Engineer: The target is ferrous iron transport protein A from Leptospira: MSKEFFVLSELPKDARGEIIEMKRESISDSFITELLELGLFPGANFKVLDKIESLGKMIVLTNGTKIGLRLLDCRFISVKVLEVDHS

The starting design is a 92-residue minibinder: GEPPLSVRRYRVTLTDLDDPEIVEDMTFLDRKPGPITADEVRDRLVLLARNFPRFRKALSDPAVVDEVITRVLAGKLAESIIGLLVRMEREQ

Folding the sequences together gives this model.
């Protein structure tokens, strides 16, 4: 069994993916608006630059912008993983 | 009731004063109202140090970290004695 869909908080450093949706029942409309304005919209590609469990933070790169997010918020962002280079 | 948590966006910019064309930035989304705190500044500097190796040594120096915290909390642009400018601005 392969898992095709994840939440953003599950992804490791260097993972590449595509935003599928934000779980509106779990995060505020104002927070969703800010994500969209920063380029984290459904269909956008991203790369996880860093994930720091001890700080509860994740850094993602999308469309040239580096964005720091709380890991708690990344649990509500549905993604799919794109293939990553093995070398 | 209780006021809703607002989303706040901060852009942090690092500039090498000895080579000003070298600029790195990162934007943070927070759900905490009110002014930025010392712990939040420190956490962001850790993240920046991890993600921008050029600035890691400076951002790991406790004297630099303390100066940045002090200036940011005073509402001023942060500077480092060792040629690093840290700018942390709340965007609205």
């Amino acid at each position: 069994m392969s898992k095709e869909f994840f939440v953003l908080s599950e992804l490791p450093k260097d993972a590449r993916g595509e935003i599928i949706e934000m779980k509106r029942e779990s995060i505020s409309d104002s927070f969703i608006t800010e994500l969209l304005e920063l380029g984290l919209f459904p269909g956008a590609n991203f790369k996880v630059l860093d994930k720091i469990e001890s700080l509860g933070k994740m850094i993602v790169l999308t469309n040239g912008t580096k964005i720091g997010l709380r890991l708690l918020d990344c649990r509500f962002i549905s993604v799919k993983v794109l293939e990553v280079d093995h070398s | 009731g209780e006021p809703p948590l607002s989303v706040r966006r901060y852009r942090v910019t690092l500039t090498d004063l000895d080579d000003p064309e070298i600029v790195e930035d990162m934007t943070f989304l927070d759900r905490k109202p009110g002014p930025i705190t010392a712990d939040e500044v420190r956490d962001r500097l850790v993240l920046l140090a991890r993600n921008f190796p050029r600035f890691r040594k400076a951002l790991s120096d406790p004297a630099v970290v303390d100066e940045v915290i002090t200036r940011v909390l005073a509402g001023k642009l942060a500077e480092s004695i060792i040629g690093l400018l840290v700018r942390m601005e709340r965007e609205q």

Where do they meet?

Analyst: The binder's second strand pairs with the target's backbone at Lys66 and Gly68, setting binder Leu29 among target Phe31, Leu35, Leu38 and Leu69. On one side, binder Arg9 reaches the acidic target residues Glu34 and Glu37. On the other, the binder's first helix covers target Ile52, Leu55 and Ile59. All structures and binding effects here are evaluated in silico, not measured.

Engineer: What does R31Q do?

Analyst: It is predicted to improve binding and becomes the current lead. The binder's loop arginine forms a salt bridge with target Asp73 but sits near the positive target Arg70. Glutamine still packs against target Ile27 and Phe31, and hydrogen bonds to Asp73 and the Ser28 backbone. Keeping polar contacts while shedding repulsion probably explains the gain.

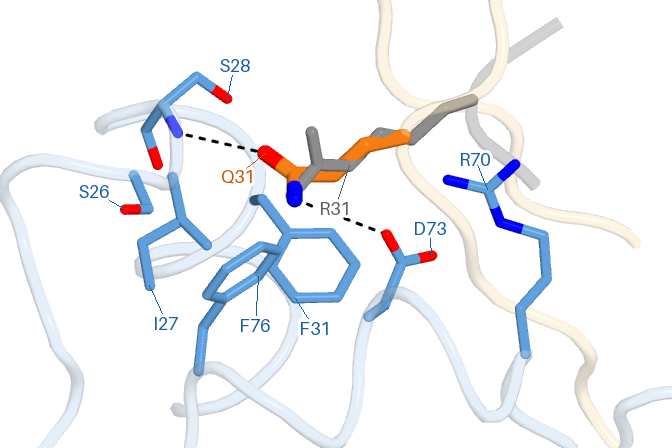
R31Q, with the old side chain gray, the new one orange, and target residues including Ser28, Arg70 and Asp73 blue. Only one of the repeated predictions is pictured each time, with dashes for its possible hydrogen bonds; the description keeps to bonds found in a majority of the models.

Engineer: And L47S+N51G?

Analyst: A large predicted loss, with no reliable docked arrangement. In the lead's first helix, Leu47 nestles among target Ile52, Leu55, Lys57 and Ile59, and Asn51 hydrogen bonds to target Asp50. Serine probably leaves that greasy patch uncovered, while glycine cannot make the side-chain bond and may loosen the helix.

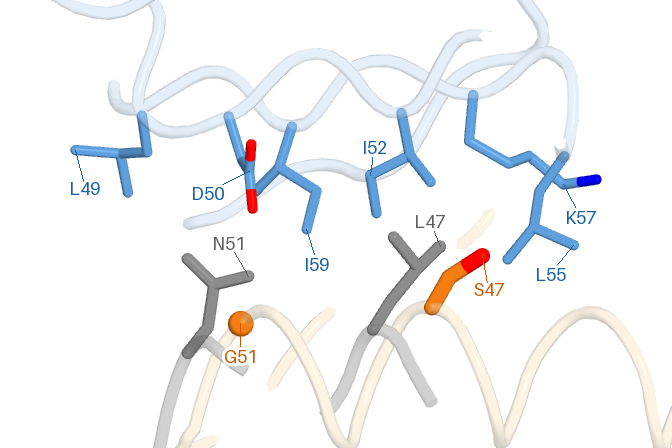
L47S+N51G beside target Asp50, Ile52, Leu55 and Ile59.

Engineer: How does K32E+L47A fare?

Analyst: It underperforms badly in silico, again without a dependable pose. Binder loop residue Lys32 only grazes target Arg70, whereas alanine removes most of Leu47's packing surface. Both designs that shrink position 47 suggest a need for bulk, though neither isolates it.

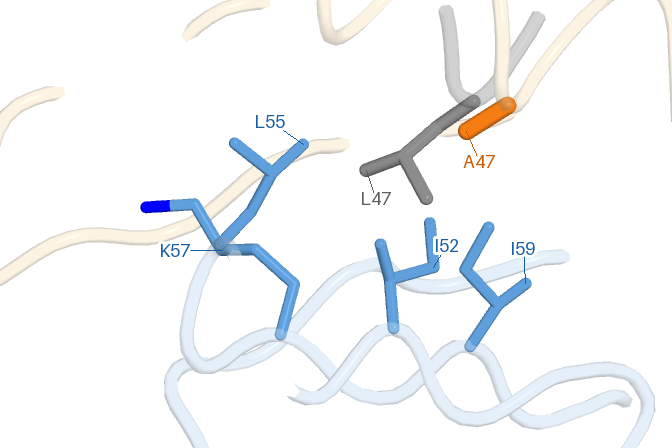
L47A facing target Ile52, Leu55, Lys57 and Ile59.

Engineer: What about R9D+F52L?

Analyst: Predicted binding is reduced. Arg9, on the binder's first strand, forms salt bridges with target Glu34 and Glu37; aspartate loses both and puts a like charge near Glu34. Binder Leu52 also makes less contact with target Lys66 than phenylalanine does. A new salt bridge from binder Glu24 to Lys66 apparently cannot compensate.

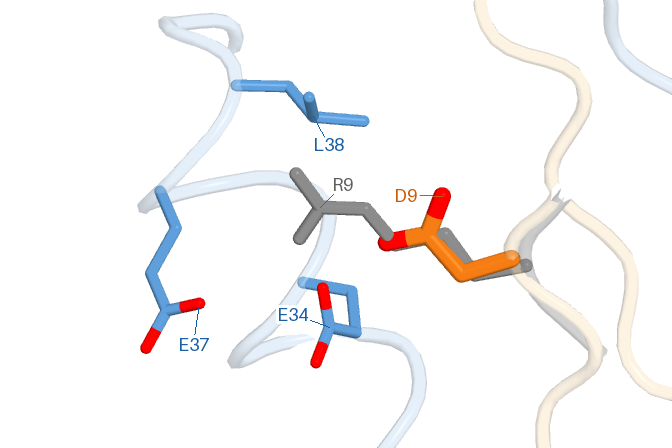
R9D near target Glu34, Glu37 and Leu38.

Engineer: What happens with S6E+D25T?

Analyst: This design outperforms the current lead in silico and replaces it. The contacts do not explain why: binder loop position 6 has no lasting target contact, and strand position 25 only brushes target Lys66, before and after.

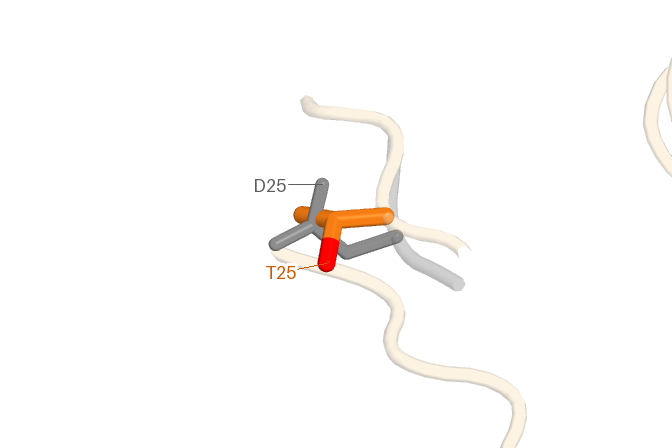
D25T, with no target residue near enough to draw.

Engineer: And V7L+R50K?

Analyst: The pair is predicted to impair binding sharply. Binder Leu7 touches the same target helix residues as valine: Ser30, Phe31 and Glu34. Binder Lys50 keeps arginine's salt bridge to target Asp50, but leaves Ile52 and approaches the positive Lys13. Binder Gln31 and Asn51 also lose hydrogen bonds, so these conservative swaps may shift the whole fit.

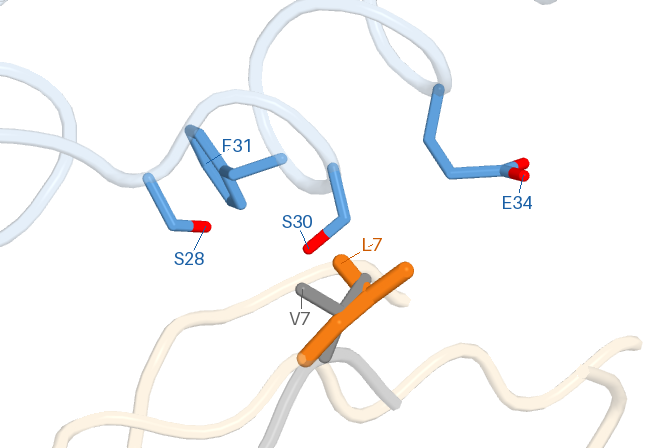
V7L against target Ser30, Phe31 and Glu34.

Engineer: How about T27I+E40D+N51Q+F52Y?

Analyst: A predicted gain, and all four carry forward. Binder Ile27 keeps the strand's backbone bonds and offers target Leu38 a more hydrophobic neighbor. Binder Gln51 trades asparagine's contacts with target Asp50 and Ile59 for packing on Lys66, which binder Tyr52 hardly touches. The binder's Asp40 stays clear, while its Asp43 gains a salt bridge to target Lys57. No single change can take the credit.

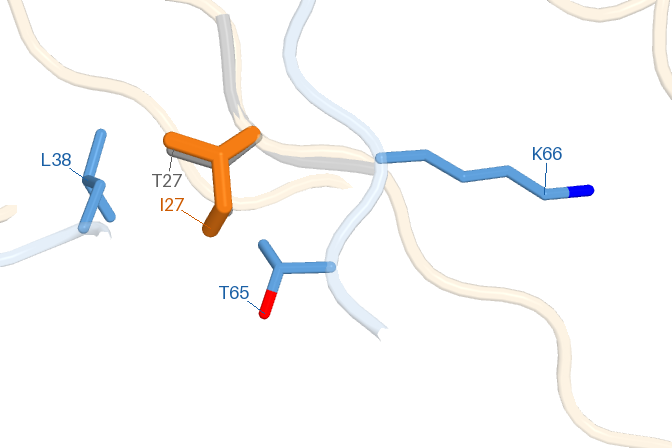
T27I beside target Leu38, Thr65 and Lys66.

Engineer: What comes of F28A+D30L?

Analyst: Predicted binding falls steeply, and no trustworthy pose emerges. Both lie on the binder's pairing strand, where Phe28 rests on target Gly68 and Asp30 on Arg70. Glycine leaves room that a ring can fill and alanine cannot, and leucine removes a negative charge beside the arginine. Either could matter.

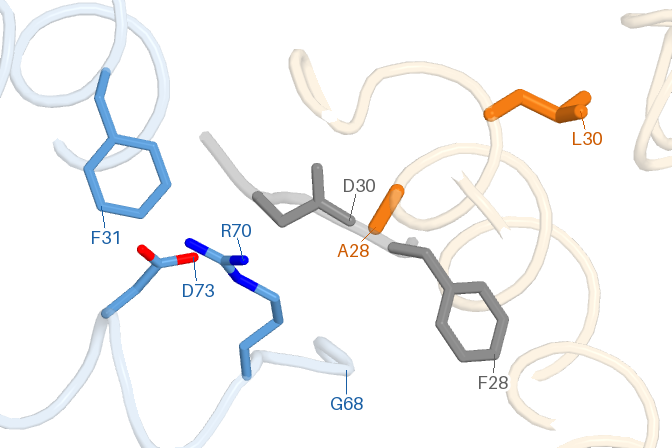
F28A+D30L laid onto the earlier design's pose, near target Gly68 and Arg70.

Engineer: And Q31K+R50K?

Analyst: It underperforms by a wide margin in silico. Binder Lys31 loses glutamine's hydrogen bonds and only skims target Ser28, Phe31, Arg70 and Asp73. Binder Lys50 keeps arginine's contacts here, though the Asp43 bridge to target Lys57 disappears. Position 31 looks responsible, but R50K now appears in two large predicted losses.

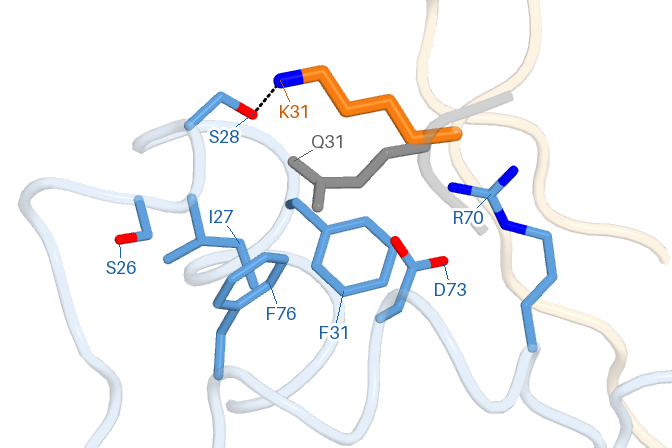
Q31K among target Ser28, Phe31, Arg70 and Asp73.

Engineer: What does V23T do?

Analyst: Predicted binding is essentially unchanged, so the current lead keeps valine. Neither residue at this binder strand position steadily contacts the target.

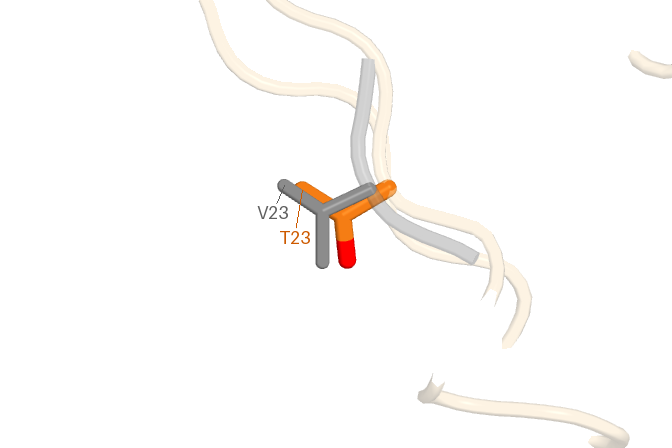
V23T, with no target residue within drawing range.

Engineer: What about Q31N+D43M?

Analyst: A predicted loss. Binder Asn31 makes backbone hydrogen bonds with target Arg70 and Asp73, but gives up Ile27, Ser28 and the side-chain bond to Asp73, perhaps because it is shorter. In the binder's helix, Met43 exchanges the salt bridge with target Lys57 for packing on Leu55.

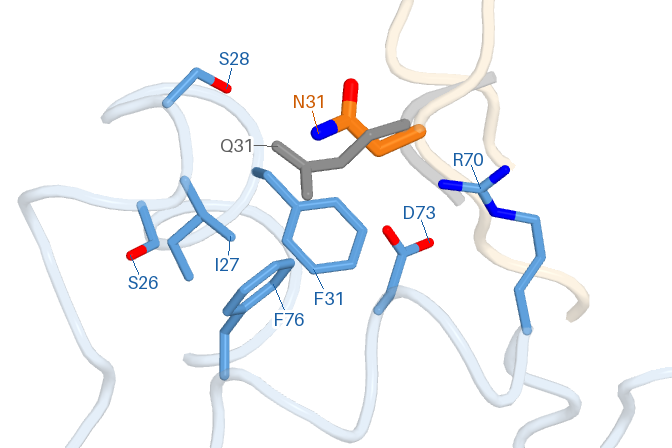
Q31N near target Ile27, Ser28, Arg70 and Asp73.

Engineer: How does D30W+Q92H do?

Analyst: It is predicted to impair binding severely, leaving the pose uncertain. Tryptophan puts a bulky neutral ring where binder Asp30 meets target Arg70. The binder's terminal Gln92 only brushes target Glu34 and Glu37, making position 30 the likelier cause.

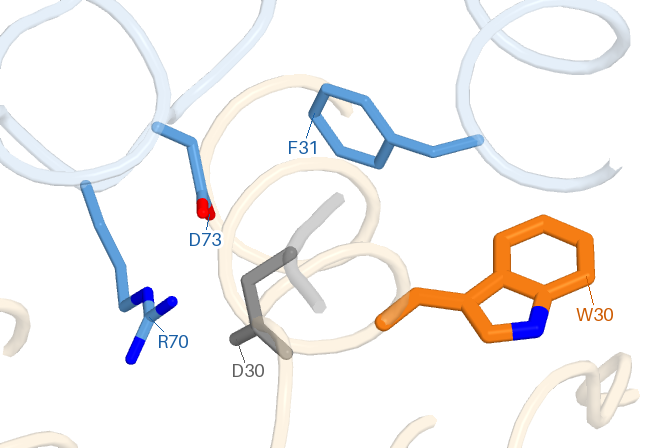
D30W laid onto the earlier design's pose, beside target Phe31, Arg70 and Asp73.

Engineer: And L47M+A49R?

Analyst: Predicted binding is improved, making this the current lead. Binder Met47 keeps leucine's contacts with target Lys57 and Ile59 and reaches Gly68 instead of Ile52; a flexible hydrophobic chain may fit better there. Binder Asp43 now packs on target Leu55 and Lys57 without its salt bridge, and binder Gln51 hydrogen bonds to target Lys66. Binder Arg49 has no steady contact, but could act indirectly.

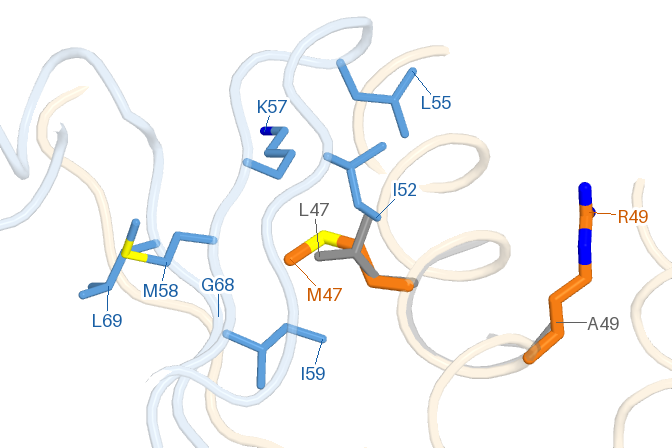
L47M+A49R, with target Ile52, Lys57, Ile59 and Gly68.

Engineer: What happens with F28K+Q31M?

Analyst: A large predicted loss, with no convincing pose. Lysine replaces the binder's ring over target Gly68 with a charged chain, and methionine cannot make glutamine's side-chain hydrogen bonds to target Ser28 and Asp73. Their effects cannot be separated.

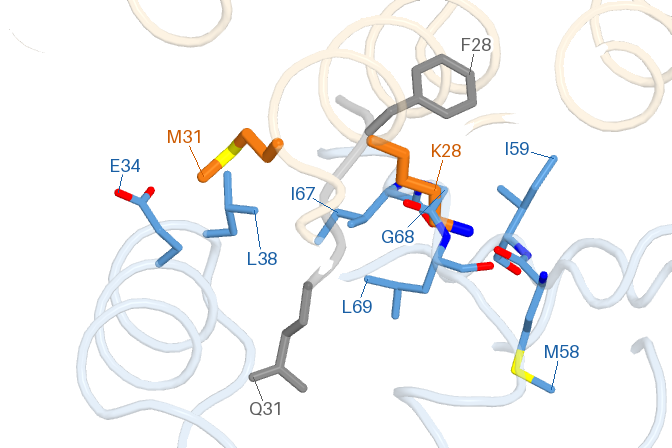
F28K+Q31M laid onto the earlier design's pose, with target Glu34, Leu38, Ile59 and Gly68.

Engineer: How about R9Y+I27T+F28L+M47Q?

Analyst: It falls far behind the current lead in silico. Binder Tyr9 loses both salt bridges, Leu28 scarcely reaches target Gly68, and polar Gln47 retains target Lys57 but loses Ile59 and Gly68. Binder Thr27 preserves the backbone bonds, suggesting that strand pairing needs side-chain support.

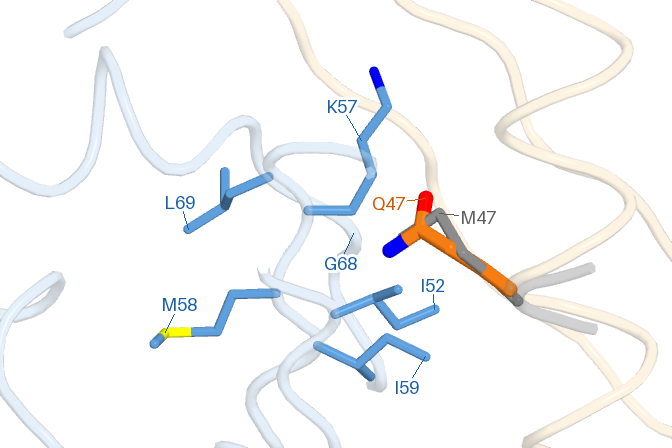
M47Q near target Lys57, Ile59 and Gly68.

Engineer: And L5F+I82L?

Analyst: This pair is predicted to improve binding and is kept. Binder Leu5 has no steady contact, whereas phenylalanine lies against the target loop of Ser26, Ile27 and Ser28. Binder position 82 stays off the interface, so the added surface is the likely reason, although binder Gln51 loses its hydrogen bond to target Lys66.

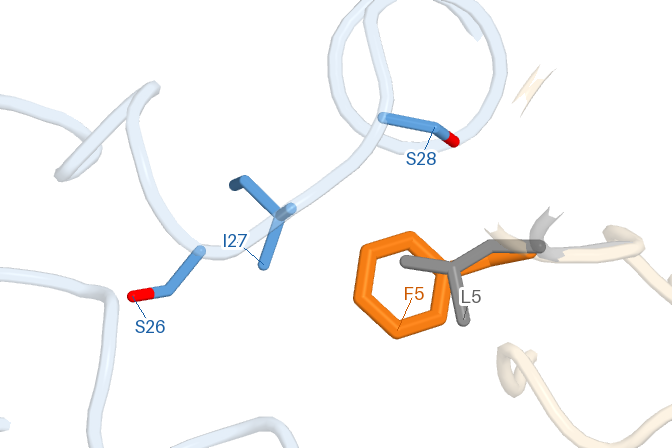
L5F against target Ser26, Ile27 and Ser28.

Engineer: What about F5R+D30M?

Analyst: Predicted binding is greatly reduced, and the placement is unreliable. Arginine replaces the binder's ring on that target loop, and methionine removes the acid beside target Arg70. Every replacement of binder Asp30 so far accompanies a large predicted loss, always with a second change.

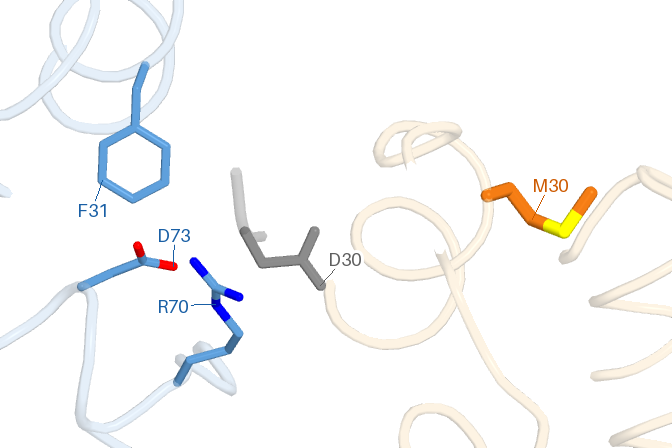
D30M laid onto the earlier design's pose, near target Phe31, Arg70 and Asp73.

Engineer: What does F5L+M26V+M47L+R54E do?

Analyst: It underperforms heavily in silico. Binder Leu5 loses the target loop, the shorter Val26 on the pairing strand loses target Ile59, and Leu47 moves back from target Gly68 to Ile52. Binder Glu54, like the arginine it replaces, has no steady contact, and binder Arg9 loses packing. Several losses probably add up, despite a hydrogen bond from binder Tyr52 to target Lys66.

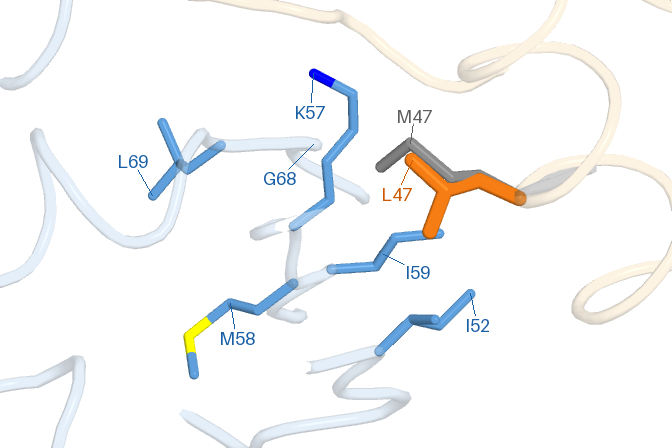
M47L beside target Ile52, Lys57, Ile59 and Gly68.

Engineer: Which design comes out best?

Analyst: The one carrying L5F+S6E+D25T+T27I+R31Q+E40D+L47M+A49R+N51Q+F52Y+I82L. It far outperforms the start in silico, with a confidently predicted interface: GEPPFEVRRYRVTLTDLDDPEIVETMIFLDQKPGPITADDVRDRLVMLRRQYPRFRKALSDPAVVDEVITRVLAGKLAESILGLLVRMEREQ

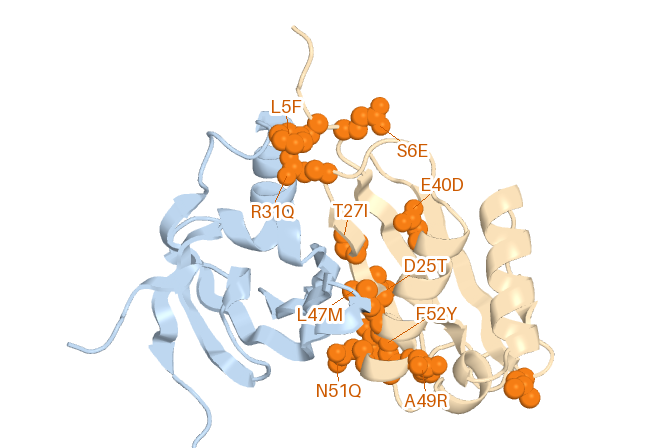
The final complex, with the target pale blue, the binder pale orange and side chains that differ from the start as orange spheres.

Engineer: So what does this target want from a binder?

Analyst: The predictions favor a strand paired with target Lys66 and Gly68 and lined with hydrophobic side chains: binder Met26 on target Ile59, Ile27 on target Leu38, Phe28 over target Gly68, and Leu29 among target Phe31, Leu35 and Leu69. They also favor a long hydrophobic residue at binder position 47 and an aromatic ring at position 5.

Around that core, they favor matched polar partners: binder Arg9 for target Glu34 and Glu37, binder Asp30 beside target Arg70, and binder Arg50 for target Asp50. Neutral glutamine at binder position 31, linking target Ser28 and Asp73, is the only predicted gain traced to a single change.

The other preferences are inferred from combined changes or contacts. On that evidence, avoid small or polar residues at binder position 47, losing the ring at 28, removing the charges at 9 and 30, and lysine at 31 or 50.